# A minibinder on a Clan AA aspartic protease

The binder covers a short helix on a Clan AA aspartic protease from Cyanophyceae, along with neighboring strands and arginine-bearing loops. It meets this surface with two strands, a helix and a loop.

Target sequence: MIQGTVVGLQARISLVLRVAGRSDLEVECIVDTGFEGALTLPPAVIDHLDLPYLSEISANLADNTDVIANVYRATILWRGVERNIAVLAMGRRPLIGTALLADYHLSVDFYEGGSVIIDDIL

Starting binder: MDWVLEVEVDGKTTRWDVPNPDRGYEILMQFVDFYLPDRNSDNLIELEPGEYQYGEIKARIRRK

Predicted complex (target, then binder):
């Protein structure tokens, strides 16, 4: 079970990012069920942490324009298990997408301080 | 590019060449939002012209 809190009507949870040669980082993320990837991180922070580059992808924006997004590898602790995931370099706030939420139940009470729960589907 | 942003956090300093100070500030905000997500930019203190601090984040935007 992962627990988090609603702040400013955003469902926020923390995940642990493992970075080679550095202490683990606790990263506050926003749950975004409209994001089809695993995780986004701010591009400058990815550079600062020296995360390994993987590839580029083309992403289509809501205004139907295409942008190039760089993809990096990160190691996280997800549900107590170490996972290697693809991270998109974009935005200012880290987003958790449906690639990490897959096969889990998400529950959100949309009030300030409301609960966010990610748990097994019963 | 005529400007440099330097950010120091977690015992490491990283530098970016930027075309102007506003772009430097935009990069700095990525760090503020990432490391201090419960804060806002109003708590970013400019110690001297182009020198910023917010918690453990120190930054400088300067002309080359």
């Amino acid at each position: 079970m992962i627990q988090g809190t609603v702040v400013g009507l955003q469902a926020r949870i923390s995940l642990v990012l493992r970075v080679a040669g550095r202490s683990d980082l606790e990263v506050e993320c926003i749950v975004d069920t409209g994001f089809e990837g695993a995780l986004t991180l701010p591009p400058a922070v990815i550079d600062h942490l020296d995360l390994p580059y993987l590839s580029e992808i083309s992403a289509n924006l809501a205004d139907n324009t295409d942008v190039i997004a760089n993809v990096y590898r990160a190691t996280i602790l997800w549900r107590g298990v170490e996972r290697n995931i693809a991270v998109l370099a974009m935005g200012r706030r880290p987003l958790i997408g449906t690639a990490l939420l897959a096969d889990y139940h998400l529950s959100v009470d949309f009030y300030e301080g409301g609960s966010v729960i990610i748990d097994d589907i019963l | 590019m005529d400007w440099v942003l330097e950010v120091e956090v977690d015992g490491k300093t990283t530098r970016w060449d930027v075309p102007n100070p506003d772009r430097g500030y935009e990069i700095l905000m990525q760090f503020v939002d990432f490391y201090l997500p419960d804060r806002n930019s109003d708590n970013l203190i400019e110690l001297e012209p182009g020198e910023y601090q917010y918690g453990e984040i120190k930054a400088r935007i300067r002309r080359k």

Every structure and binding effect described here comes from a structure prediction model, not a laboratory experiment. Each variant makes substitutions in the parent sequence, the best binder so far.

## The binder's strands and their surroundings

Would you keep the V7→Y/K12→D variant or drop it?

Prediction: Drop it; binding suffers greatly. On the parent's strands, V7 grazes target H48, while K12 hydrogen-bonds to that histidine's backbone and pairs with target D50. Aspartate could repel D50 and tyrosine could crowd H48, but no reliable complex emerges to show either.

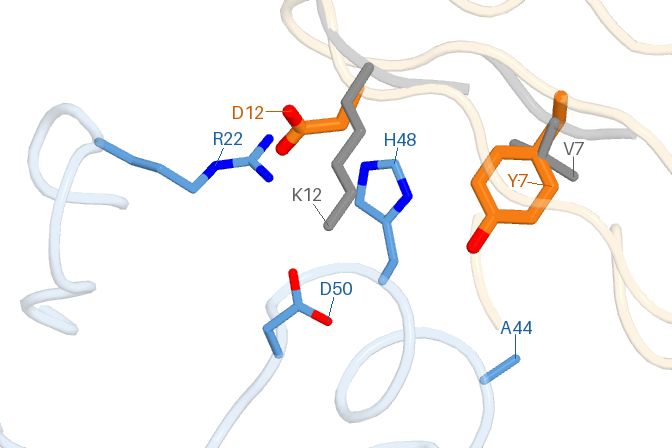
K12→D/V7→Y overlaid on the parent's pose, with old side chains gray, new ones orange, and target R22, A44, H48 and D50 blue. Here and below, any dashes link polar atoms that lie close in one sampled model; the text counts only contacts that most of the models share.

Following K12→S/P37→R, how does the binder compare with the parent sequence?

Prediction: It binds far worse. Serine hydrogen-bonds to target R22 but gives up target H48 and D50. In the binder's loop, arginine still touches target E28 but lacks proline's backbone hydrogen bond to target R93. Either loss could matter.

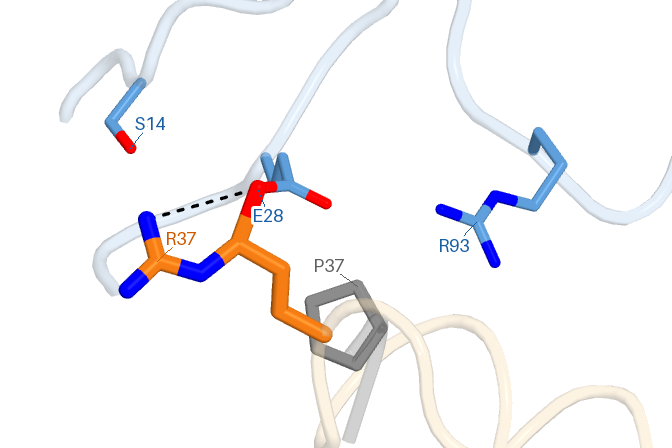
P37→R with target S14, E28 and R93.

Does V7→L/V9→S/D33→I reduce predicted affinity?

Prediction: Yes, it does. Leucine still only brushes target H48, and serine loses V9's backbone hydrogen bond to it. On the binder's helix, isoleucine rests against target R92 but cannot reproduce D33's salt bridge. Contact alone may not replace these polar bonds.

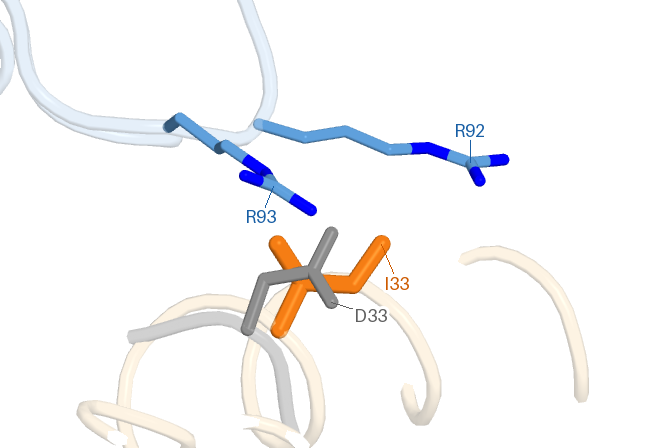
D33→I with target R92 and R93.

## The face of the binder's helix

Would you keep V9→S/Q30→W?

Prediction: Drop it; binding suffers badly, and the binder's placement becomes uncertain. The parent's Q30 lies against target P42 and A44, hydrogen-bonding to the latter's backbone. Tryptophan may be too bulky there, though V9→S may also contribute.

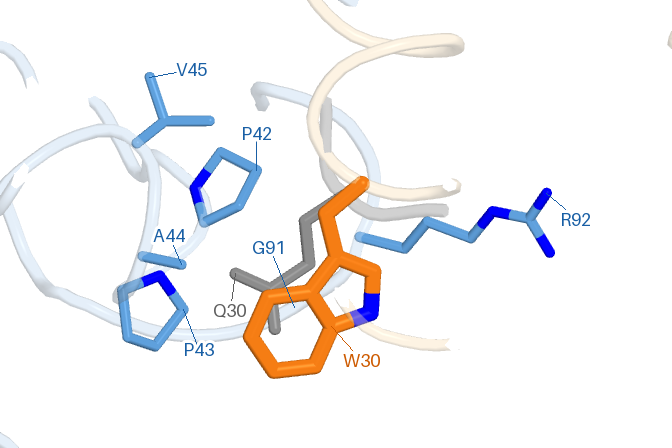
Q30→W with target P42, A44 and R92.

How does D10→W/F31→M compare with the parent?

Prediction: It binds far worse, with no dependable pose. Binder D10, in a loop, only skirts target R22 and L25, whereas binder F31 sits against target A44, V45 and H48. Flexible methionine may replace that flat ring poorly, but tryptophan's effect cannot be separated.

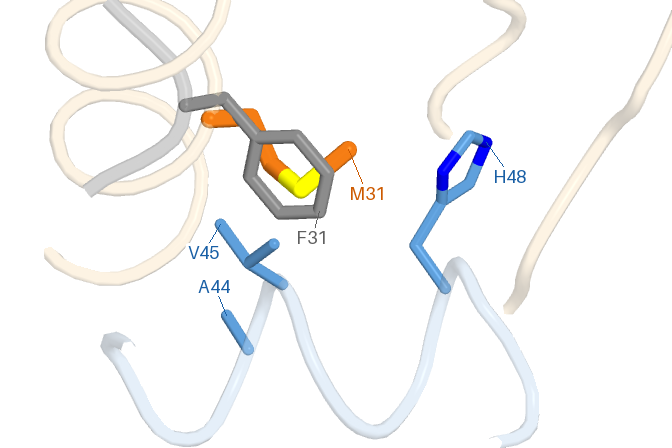
F31→M with target A44, V45 and H48.

Does F31→N/F34→L lower modelled affinity?

Prediction: Yes, sharply. The parent's F34 covers nonpolar target V27, P42, V45 and P94, beside the patch under binder F31. Trading both rings for smaller side chains, one polar, probably leaves this surface underfilled. No convincing complex forms.

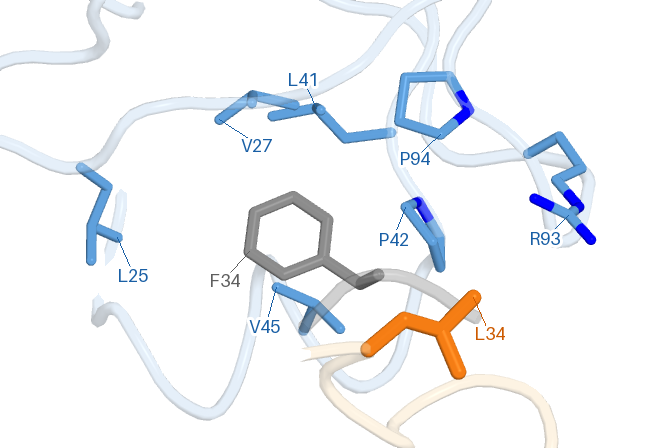
F34→L overlaid on the parent's pose, with target V27, P42, V45 and P94.

Is K12→H/F34→M/P37→A one to keep or drop?

Prediction: Drop it; binding is much weaker and the pose unresolved. The substitutions remove the lysine paired with target D50, a ring against target V45 and the proline beside target E28. Alanine may also loosen the binder's loop, but no single cause is isolated.

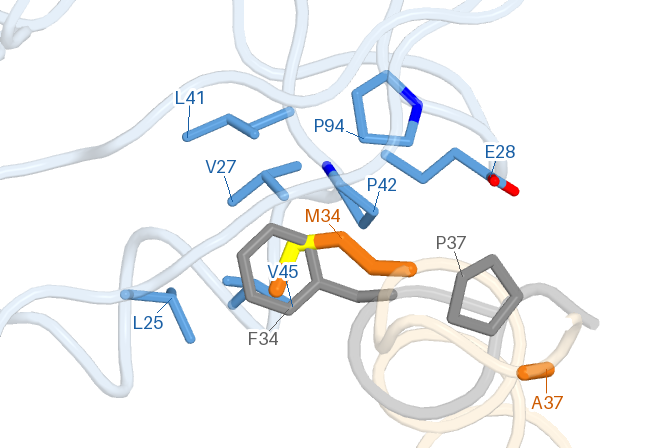
F34→M/P37→A with target V27, E28, V45 and P94.

## Around target H48

Following V7→Y/T14→I, how does binding compare?

Prediction: It is far worse than the parent's, with no trustworthy placement. T14, on the binder's second strand, touches and hydrogen-bonds to target H48. Isoleucine keeps the branched shape but lacks the hydroxyl, a plausible cost alongside tyrosine's added bulk.

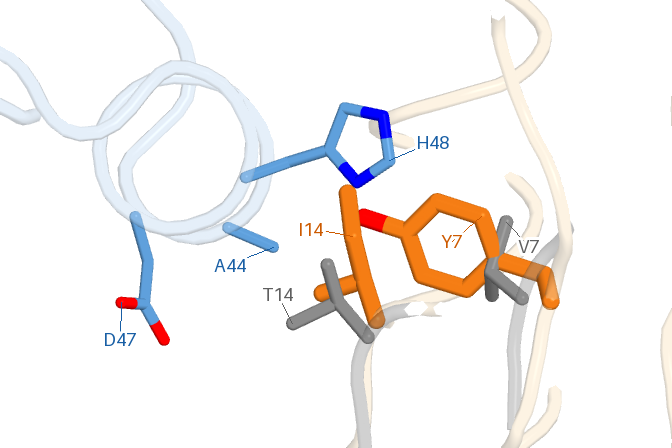
T14→I/V7→Y overlaid on the parent's pose, with target A44, D47 and H48.

Does K12→H/Y35→V reduce expected affinity?

Prediction: Yes, greatly. Histidine, shorter than lysine and mostly neutral, probably pairs poorly with target D50. Valine may weaken the binder's helix, where Y35 lightly touches target L25, H48 and L49. Without a settled pose, both explanations remain tentative.

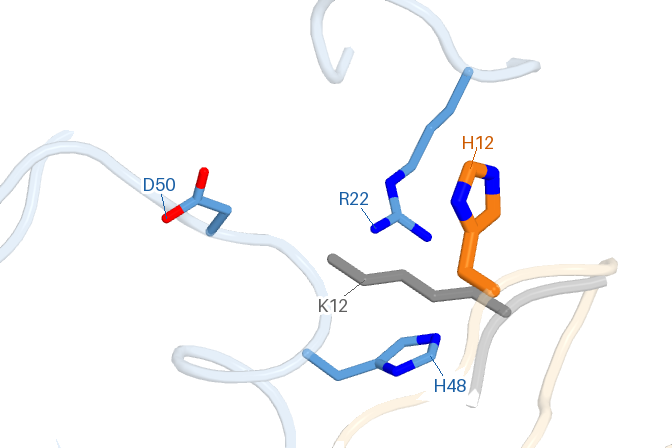
K12→H with target R22, H48 and D50.

## Beside the target's arginine loop

Would you keep or drop Q30→M/D33→L/D38→A?

Prediction: Drop it; binding suffers severely. These nonpolar replacements lose the hydrogen bond to target A44 and the salt bridges to target R92 and R12, respectively. Binder F34 also shifts from target P42 and P94 toward L25 and L49, and binder P37 loses its bond to target R93. The polar contacts may help hold the binder in register.

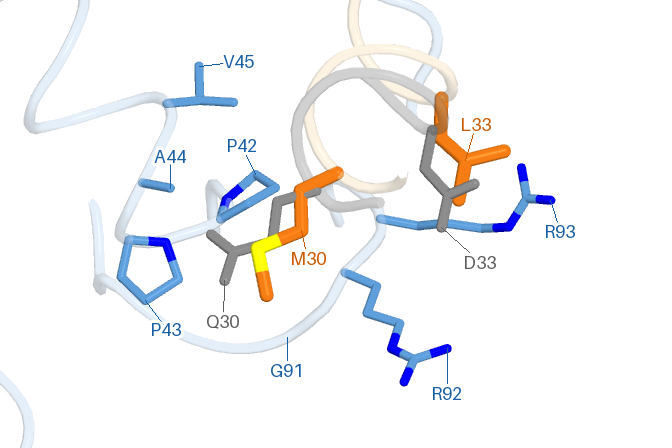
Q30→M/D33→L with target P42, A44, R92 and R93.

How does M29→H/F34→E fare against the parent?

Prediction: It binds far worse and cannot be placed reliably. Histidine replaces a helix methionine lying along target R92. Glutamate brings charge to the nonpolar patch under binder F34, where shedding water would likely be costly.

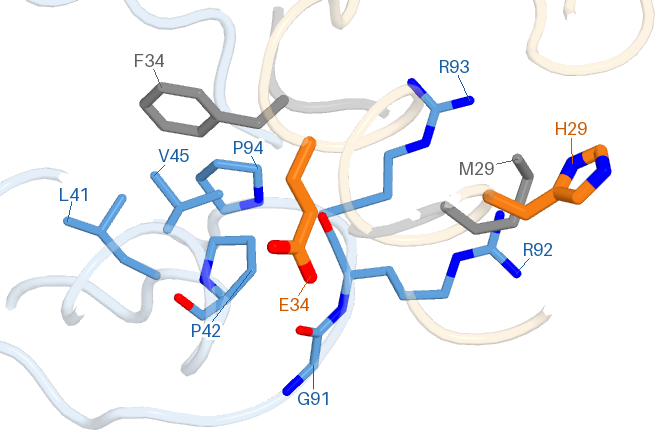
F34→E/M29→H overlaid on the parent's pose, with target P42, V45, R92 and P94.

Does F34→E/Y35→R/P37→A reduce computed affinity?

Prediction: Yes, by a wide margin. Charged residues replace two aromatics on the binder's helix, and its loop loses the proline touching target E28. Lost hydrophobic packing is a reasonable guess, though the resulting pose is too uncertain to interpret.

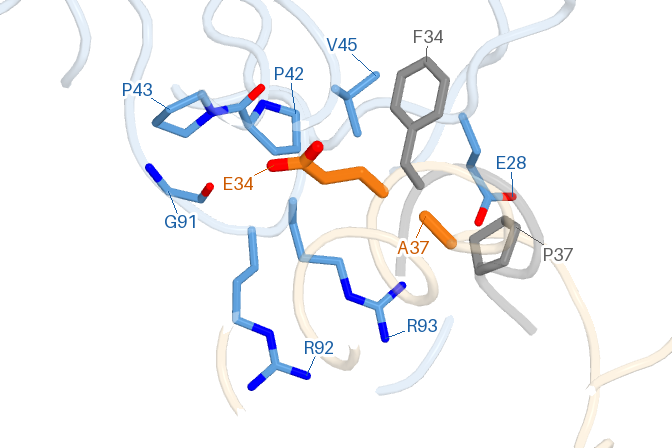
F34→E/P37→A overlaid on the parent's pose, with target E28, P42, V45 and R93.

## Near target A44 and out to the binder's loops

Would you keep W16→F/I27→K or drop it?

Prediction: Keep it; binding improves. On the binder's second strand, phenylalanine gives up tryptophan's hydrogen bond to target D47 but lies against both A44 and D47. On its helix, lysine grazes target A44 as isoleucine does. The smaller ring may fit better, or lysine may suit an exposed site. Both substitutions enter the parent sequence.

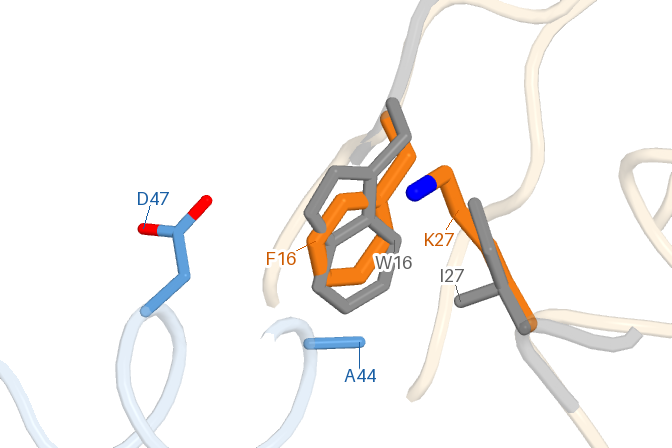
W16→F/I27→K with target A44 and D47.

Following N20→R/I45→V/E46→K, how does the binder compare with this parent?

Prediction: It binds better. None of these binder loop positions steadily touches the target before or after, so contacts do not explain the gain. All three substitutions carry forward.

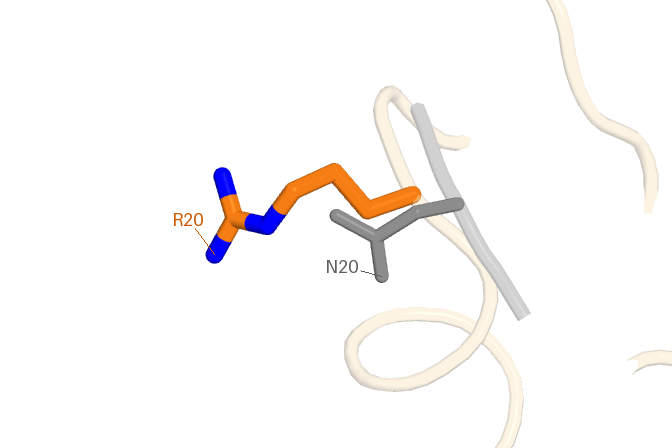
N20→R, with no target residue close enough to draw.

## Where the two helices meet

Does V9→I/F31→R lower predicted affinity?

Prediction: Yes, steeply, leaving no credible pose. Isoleucine adds bulk beside target H48, while arginine replaces the ring over target A44 and V45. Its charge probably suits those nonpolar residues poorly.

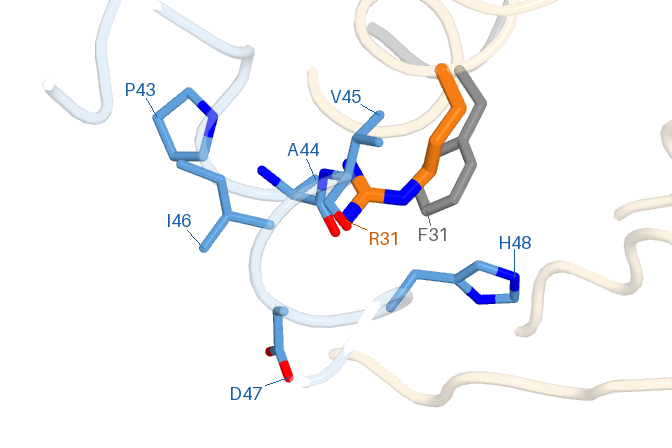
F31→R overlaid on the parent's pose, with target A44, V45 and H48.

Would you keep R23→Y/Y25→F/M29→K?

Prediction: Either way; binding hardly shifts. Binder helix positions 23 and 25 make no lasting target contact in either design. Lysine lies along target R92 as methionine does, bringing like charges together, which a new salt bridge from binder D42 to R92 may offset. The parent sequence stays unchanged.

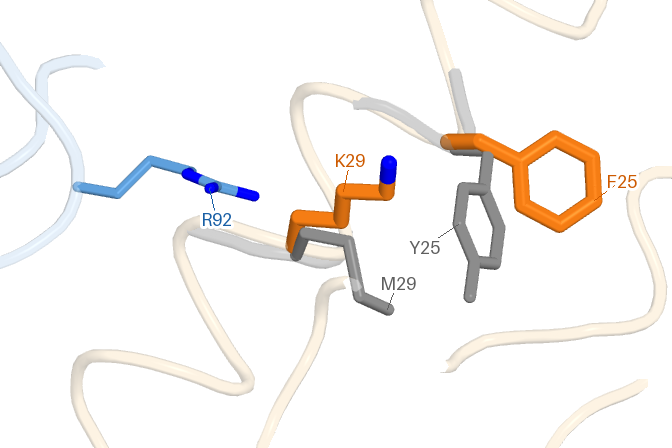
M29→K/Y25→F with target R92.

Following V9→Y/T14→Y/F34→S, how does the binder compare?

Prediction: It binds far worse than the parent, without a well-defined pose. The tyrosines may crowd target H48, while little serine probably cannot cover target V27, V45 and P94 as phenylalanine does.

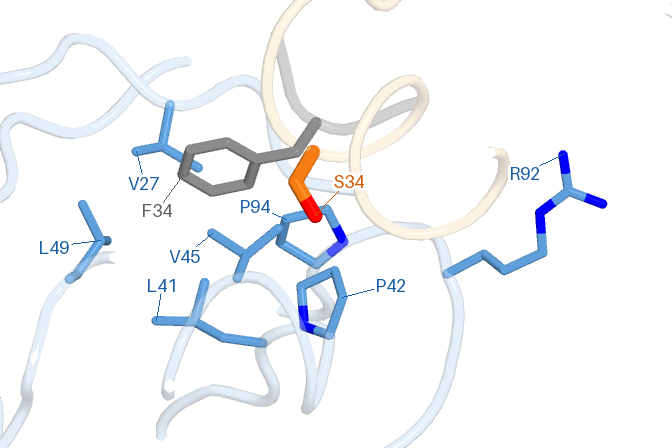
F34→S overlaid on the parent's pose, with target V27, V45 and P94.

## The whole interface

The best design carries W16→F/N20→R/I27→K/I45→V/E46→K. It is predicted to bind far better than the starting binder, and its interface is modelled with confidence.

Final binder: MDWVLEVEVDGKTTRFDVPRPDRGYEKLMQFVDFYLPDRNSDNLVKLEPGEYQYGEIKARIRRK

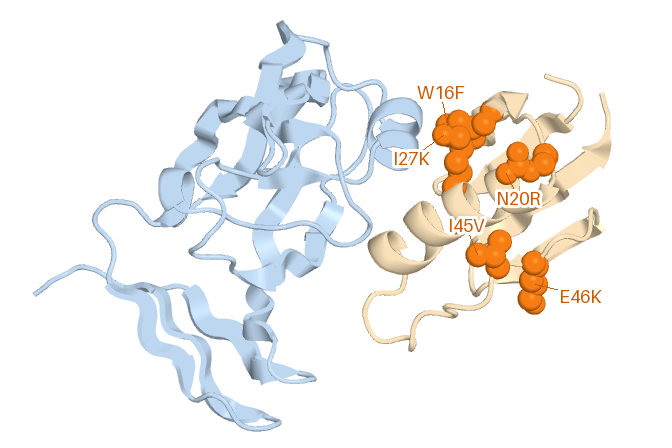
The final complex, with the target pale blue, the binder pale orange, and side chains that differ from the start as orange spheres.

What does this target want? The predictions favor phenylalanines at binder positions 31 and 34, covering the nonpolar surface around target V45. Around target H48, they favor the binder's compact V9, hydroxyl-bearing T14 and long, positive K12, which also reaches target D50. Binder Q30 offers an amide to the backbone of target A44, binder D33 an acid to target R92, and binder P37 backbone bonds to target R12 and R93. Phenylalanine at binder position 16 is favored in company with K27, as is the loop set R20, V45 and K46.

The predictions argue against small or charged replacements for binder F31 and F34, added bulk around target H48, and stripping away the polar contacts. Because every variant combines substitutions, these preferences for individual positions remain inferences.